Fitting a nanobody to a ribbon-helix-helix protein

One glutamate stood out in the target site, the only acidic side chain on a mostly helical, largely hydrophobic surface. The target was a ribbon-helix-helix domain-containing protein from Alphaproteobacteria, and the binder was a nanobody. All structures and binding outcomes here were computer predictions, not measurements.

Target sequence: MTYLHTSTLAPDHLHGGSPRPNPASTGRRLKRNVCVGNRRTTIVLEAYVWDCIDSMLSRENVTLDAFCNMVETARRHSSMASSARLVVLAYFRLL

Starting nanobody: QVQLVESGGGLVQPGGSLRLSCAASGSGIFIIDMGWYRQAPGEQRESVASMDLFGSTKYADSVKGRFTISRDNAKNTVALQMNSLKPEDTAVYYCHAFAFYRGRFSDYWGQGTQVTVSS

Predicted starting complex, target first:
Amino acid sequence: MTYLHTSTLAPDHLHGGSPRPNPASTGRRLKRNVCVGNRRTTIVLEAYVWDCIDSMLSRENVTLDAFCNMVETARRHSSMASSARLVVLAYFRLL
Amino acid sequence: QVQLVESGGGLVQPGGSLRLSCAASGSGIFIIDMGWYRQAPGEQRESVASMDLFGSTKYADSVKGRFTISRDNAKNTVALQMNSLKPEDTAVYYCHAFAFYRGRFSDYWGQGTQVTVSS
């Protein structure tokens, strides 16, 4: 082989020439409709958070509606979205 | 600010039953796990039973089939029904909660309630 250049470019080089990455943490907000008690409501969370929630629900064999009812029962002053984030964060932290 | 208050301890004969209760207080507390630990004289504190927000339970092997944990998330309470008690169950029982409060996750402990199983 005639060359062994590792194309280790300086970081400012990558900023100027690279396409915009599509990272997993895009922050794109997605909404889901759920039933809490006997009412319908909409929860809006980042796509990454929904992915974590879905993983948790699959591991626990729990529906989204059931999860949201548990969160509603347990939350006090926090919104449903904030409380759901706390639960899923705590869940994976404790694994 | 956060208080866990146990009740229901006491003296009981072998084969008897007791029910422990614990209530957590603290405006804005969000409890993830609640449960019970115990400590006998000269021993380390050990986990007895716990329940997460989903109702999933864990028990120490020494109490399985004899103890039942229950939880009321709306009231932030946990209870431990202890049946078929043995002298080796003699210990101070502590309520425990893992919770989010004032911007951080932390463990909270009660002051303990004595359970004595003796003839």

Numbering ran sequentially along each chain, not by an antibody scheme, and every swap was in the binder. All three of its binding loops, CDR1, CDR2 and CDR3, met the target.

Trial 1 swapped F to Y at position 30 and F to L at position 98. In CDR1, F30 had rested against target A74, R75, S83 and V87, while F98 in CDR3 had covered target L94. If these swaps were made, the prediction ran, binding would be compromised. The variant could not be placed reliably, so it was unclear whether the added hydroxyl or the lost ring was responsible.

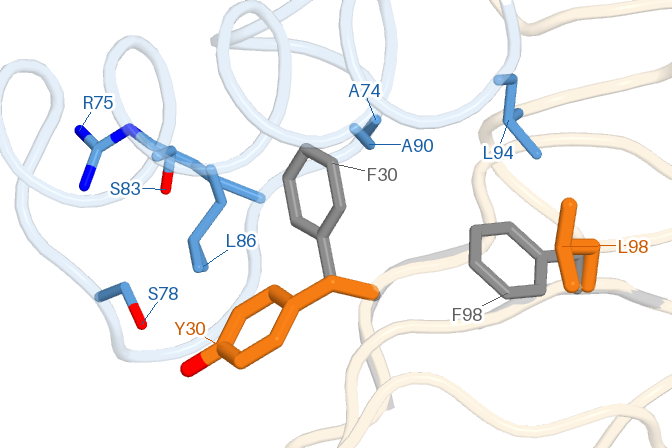
F to Y at position 30 and F to L at position 98, overlaid on the earlier pose near target A74 and L94, with old side chains gray, new ones orange and target residues blue. Dashes in these pictures mark polar contacts in a single prediction; the text counts only contacts that most of the models share.

Trial 2 swapped G to I at position 28, D to E at 33, F to V at 54 and F to L at 100. Binder G28 and D33 had grazed target H77 and L94 respectively, and binder F100 had leaned on target L86. In CDR2, F54 had sat in a pocket of target M56, E60, V62, F67, M70 and Y91. Were the binder to take these on, the expected result was a loss of binding. No dependable structure emerged. Valine was plausibly too small for the pocket, though any of the swaps could have contributed.

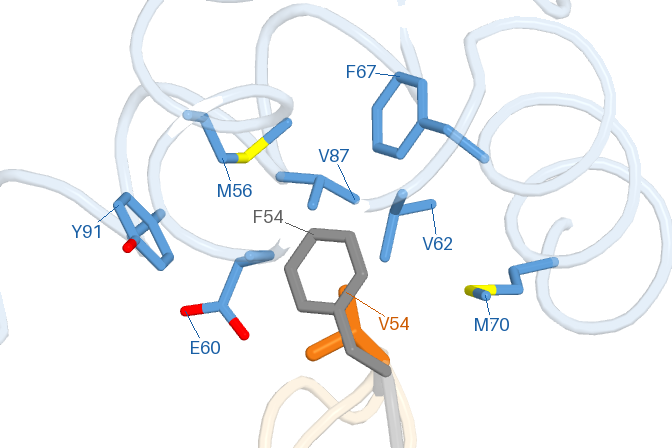
F to V at position 54, overlaid on the earlier pose among target M56, F67 and Y91.

Trial 3 swapped F to E at position 54, the pocket residue, and S to Y at position 56, which had made no lasting contact. Predicted binding was worse than that of the best design so far. The binder's placement was uncertain, but burying a carboxylate among hydrophobic side chains, beside target E60, would probably have been costly.

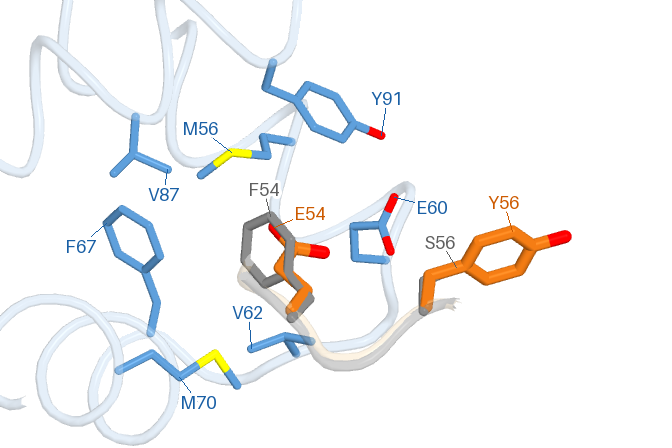
F to E at position 54 and S to Y at position 56, overlaid on the earlier pose near target E60 and F67.

Trial 4 swapped F to G at position 30 and F to M at position 54, replacing the rings that had met target A74 and V87 and filled the pocket. With these swaps, binding would probably have suffered. No trustworthy complex was obtained. Glycine offered no side chain and methionine no rigid, flat face, so either could have loosened the fit.

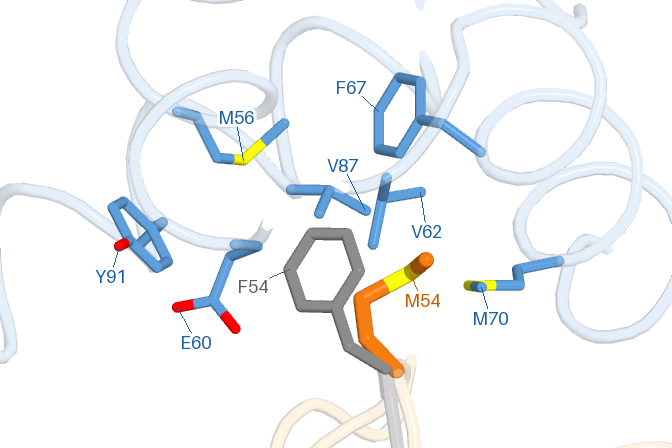
F to M at position 54, overlaid on the earlier pose among target M56, M70 and Y91.

Trial 5 swapped G to L at position 28, I to V at 32, F to I at 98 and F to A at 105. Binder G28 had brushed target H77, I32 had met target V87 and A90, F98 target L94, and F105 target L89 and A90. The predicted result was a loss of binding. The new contacts could not be established, but shrinking several side chains along one target helix likely left it less well covered.

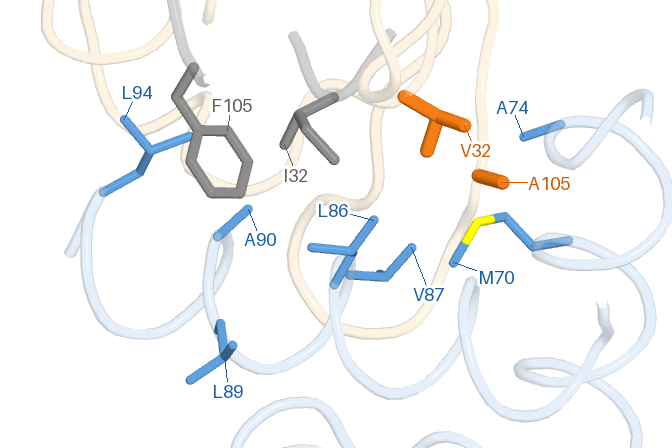
I to V at position 32 and F to A at position 105, near target V87, L89 and A90.

Trial 6 swapped G to H at position 28, at the fringe by target H77, and F to L at position 30, whose ring had lain against target A74 and V87. Computed binding fell below that of the best design so far, still the starting sequence. No reliable geometry explained this. Leucine may have fitted less well than the ring, or histidine may have strained a loop that relied on glycine's flexibility.

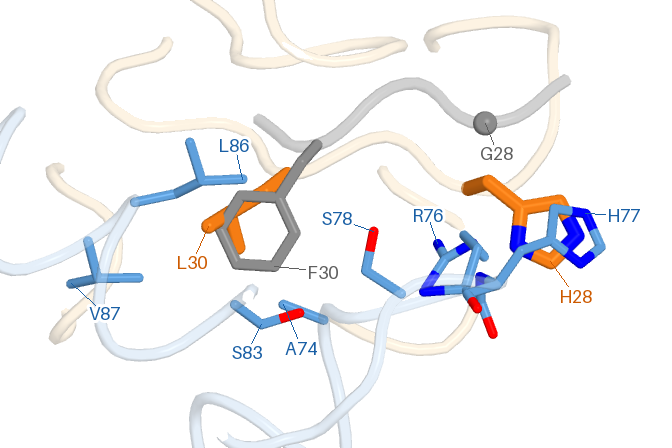
F to L at position 30 and G to H at position 28, overlaid on the earlier pose near target A74, H77 and V87.

Trial 7 swapped I to L at positions 29 and 32, and D to N at positions 33 and 52. Binder I29 had skimmed target R76, I32 had met target V87 and A90, D33 had grazed target L94, and D52 had sat near the like charge of target E60. If these swaps were made, binding was expected to improve, and the variant became the best design so far. Binder N52 now hydrogen bonded to target E60, as did binder S56. Positions 32 and 33 kept their partners, and F105 gained target L86. Binder L29 made no lasting contact, F30 lost target R75 and S83, and framework N73 lost a backbone hydrogen bond to target R76. Turning a repulsion into a hydrogen bond was the likeliest benefit, although that swap was not isolated.

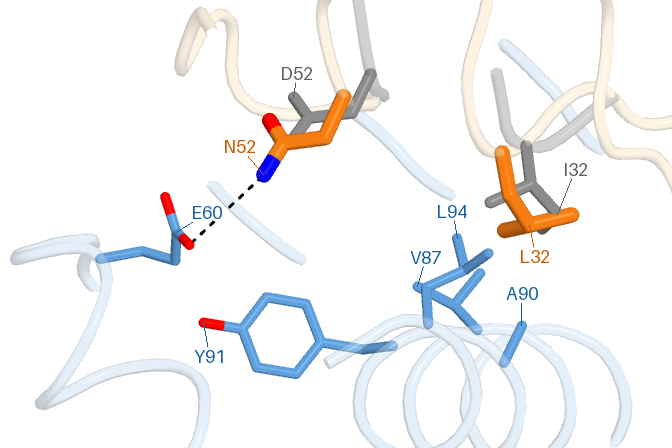
I to L at position 32 and D to N at position 52, near target E60, V87 and A90.

Trial 8 swapped L to I at position 32, restoring the original residue, and F to L at position 105. Binder L32 had touched target V87 and A90, and F105 target L86 and A90. Were the binder to take on both, the predicted result was a large improvement, and both were carried forward. Binder I32 now rested on target A90, L105 reached target A90 and R93, and binder F100 also gained target A90. The side chains may have nested better around that small alanine, but the credit could not be divided between the swaps.

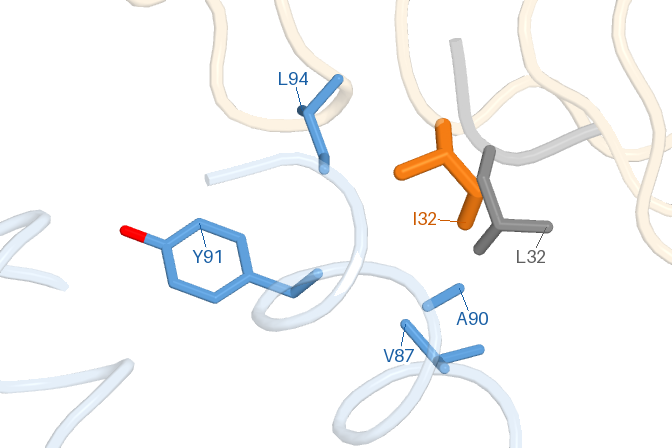
L to I at position 32, near target V87, A90 and Y91.

Trial 9 swapped N to E at position 52 and F to L at position 98. Binder N52 had hydrogen bonded to target E60, and F98 had lain against target R93 and L94. Modelled binding was far worse than that of the best design so far. The variant found no convincing placement. Renewed repulsion from target E60 was a reasonable suspect, perhaps compounded by the lost ring.

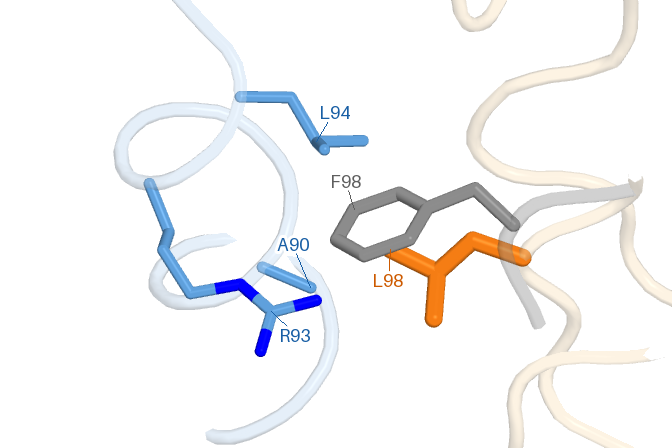
F to L at position 98, near target A90, R93 and L94.

Trial 10 swapped F to M at position 30, N to E at 33, L to F at 53 and F to W at 98. Binder F30 had met target A74 and V87, N33 target L94, and F98 target R93 and L94, while L53 had only brushed target M70 and V87. With these swaps, binding would probably have been about the same, and they were not kept. Binder M30 held the same partners, E33 formed a salt bridge with target R93, and F53 spread across target F67, M70, V71, A74 and V87. Binder W98 leaned on target R93 and hydrogen bonded to the backbone of target A90. The richer contacts did not explain the level outcome.

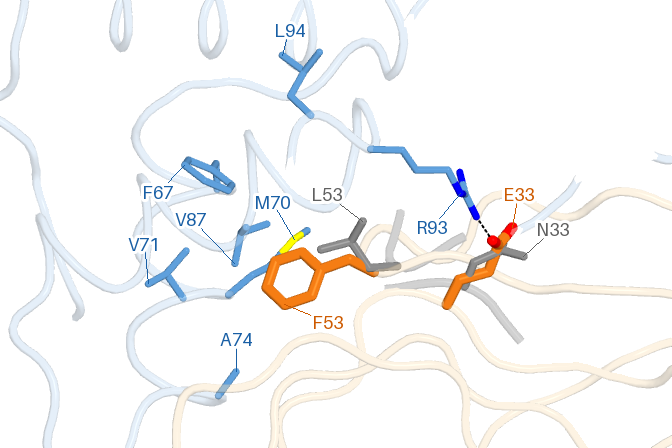
L to F at position 53 and N to E at position 33, near target F67, M70 and R93.

Trial 11 swapped N to H at position 52, a partner of target E60, and F to V at position 100, which had covered target L86 and A90. The expected result was a large loss of binding. Binder H52 lay against target Y91, and neither it nor binder S56 hydrogen bonded to target E60. Binder V100 retained only target L86. These losses apparently outweighed new contacts from binder F30 to target V71 and binder L53 to target M70.

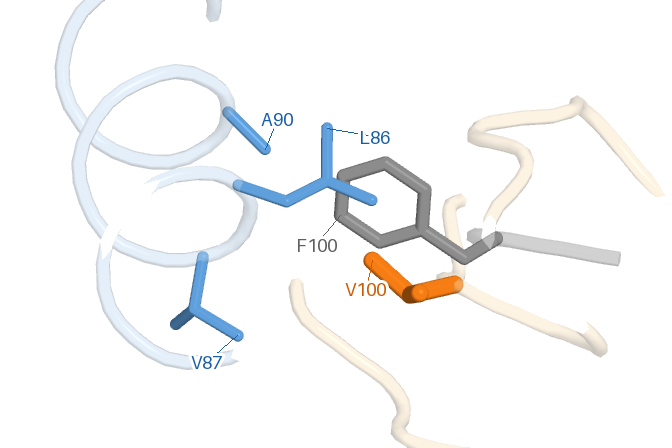
F to V at position 100, near target L86, V87 and A90.

Trial 12 swapped L to F at position 53, which had lightly touched target M70 and V87, and S to D at position 106, which had no regular partner. Predicted binding was on par with that of the best design so far, which stayed in place. Binder F53 again covered the patch around target F67 and V71, F30 regained target R75, and D106 stayed unengaged. There seemed to be room for a ring at position 53, but no evident reward.

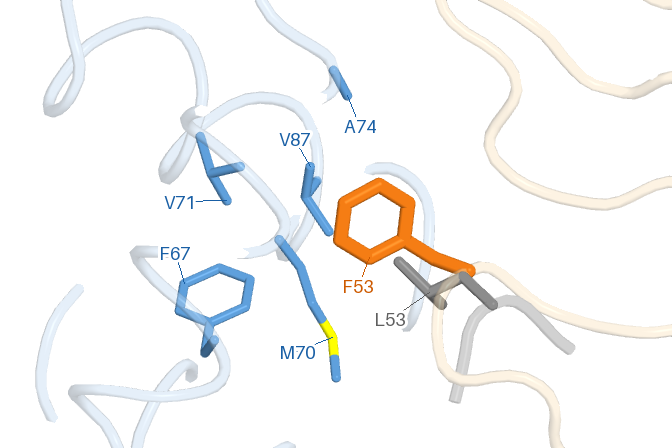
L to F at position 53, among target F67, M70, V71, A74 and V87.

Trial 13 swapped L to R at position 53, K to S at 58, F to Y at 98 and F to L at 100. Binder L53 had skimmed target M70 and V87, K58 had no lasting contact, F98 had met target R93 and L94, and F100 target L86 and A90. If these swaps were made, binding was expected to be severely compromised. Binder R53 only grazed target M70 and T73, S58 stayed free, Y98 shifted to target A90 and L94, and L100 scarcely reached target L86 and V87. A charge beside a hydrophobic patch and thinner packing at position 100 were both plausible causes.

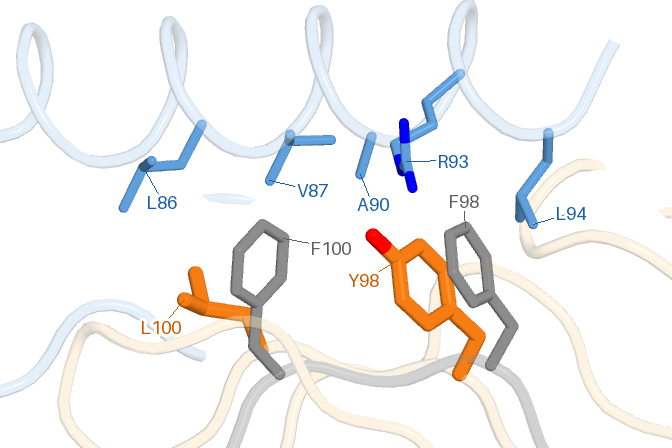
F to Y at position 98 and F to L at position 100, near target L86, A90 and L94.

Trial 14 swapped L to Q at position 53, beside target M70 and V87, and S to R at position 56, which had hydrogen bonded to target E60. Were the binder to adopt both, the computed result was a large loss. Binder Q53 kept leucine's faint contacts, while R56 lay against target E60, formed a salt bridge with it, and hydrogen bonded to the backbone of target R59 and E60. These contacts did not account for the loss. Stripping water from the polar side chains and immobilizing arginine may have cost more than the bonds repaid.

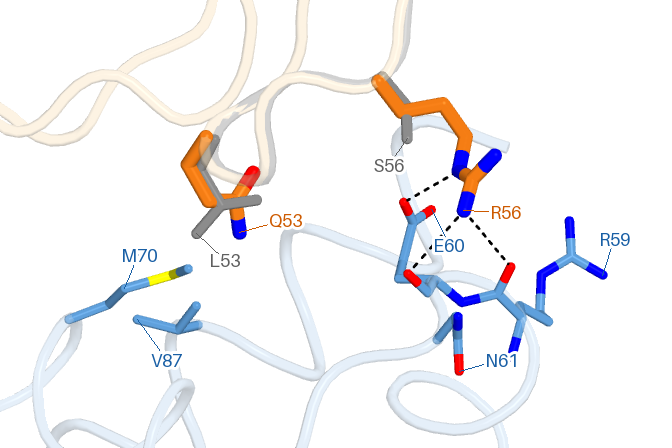
S to R at position 56 and L to Q at position 53, near target R59, E60 and M70.

Trial 15 swapped S to A at position 56, a partner of target E60, and F to L at position 98, which had spanned target R93 and L94. Predicted binding was worse than that of the best design so far. Binder A56 merely brushed target E60, and L98 kept only target L94. The missing hydroxyl, the missing ring or both probably outweighed a new salt bridge from binder D107 to target R93.

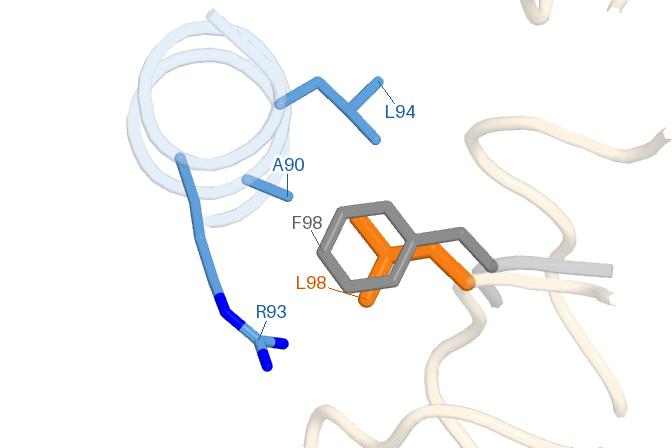
F to L at position 98, beside target A90, R93 and L94.

Trial 16 swapped N to R at position 33, F to L at 54, F to Y at 100 and L to V at 105. Binder N33 had touched target L94, F54 had filled the pocket, F100 had met target L86 and A90, and L105 target A90 and R93. With these swaps, binding would probably have been much weaker. The complex was too uncertain to read, though an underfilled pocket or repulsion between the new arginine and target R93 could have contributed.

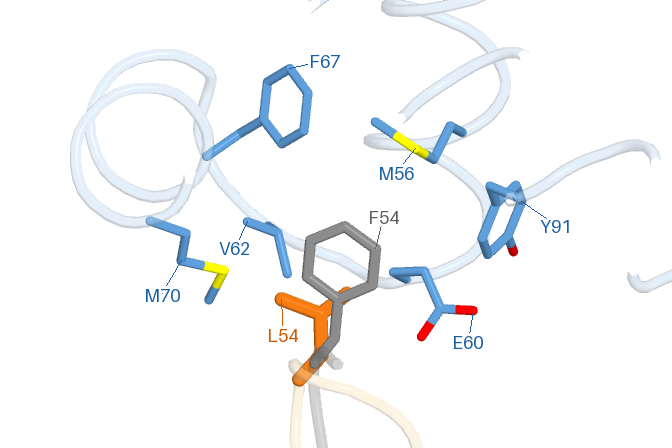
F to L at position 54, overlaid on the earlier pose among target M56, F67 and Y91.

The best design overall came from trial 8 and was predicted to bind far better than the start. It carried I to L at position 29, D to N at positions 33 and 52, and F to L at position 105.

Final nanobody: QVQLVESGGGLVQPGGSLRLSCAASGSGLFIINMGWYRQAPGEQRESVASMNLFGSTKYADSVKGRFTISRDNAKNTVALQMNSLKPEDTAVYYCHAFAFYRGRLSDYWGQGTQVTVSS

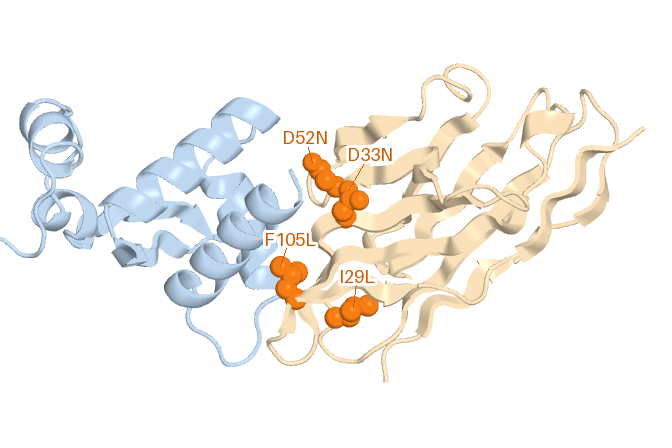
The whole final complex, with the target pale blue, the binder pale orange and side chains that differ from the start as orange spheres.

The predictions favored a hydrophobic binder face with small, neutral hydrogen bond donors, N52 and S56, beside target E60. Phenylalanines carried much of the interface: binder F54 in the pocket, F30 on target A74 and V87, F98 on target R93 and L94, and F100 on target L86 and A90. The binder's aliphatic I32 and L105 completed the cover around target A90, and its N33 met target L94. Position 53 accepted leucine or phenylalanine, and M30 and W98 were tolerated in one combination.

The predictions disfavored designs with an acid or histidine at position 52, alanine or arginine at 56, a polar or charged residue at 53, or a nonaromatic side chain at 54, 98 or 100. Because swaps always came in groups, each preference remained an inference, and extra contacts or salt bridges alone were no sign of stronger predicted binding.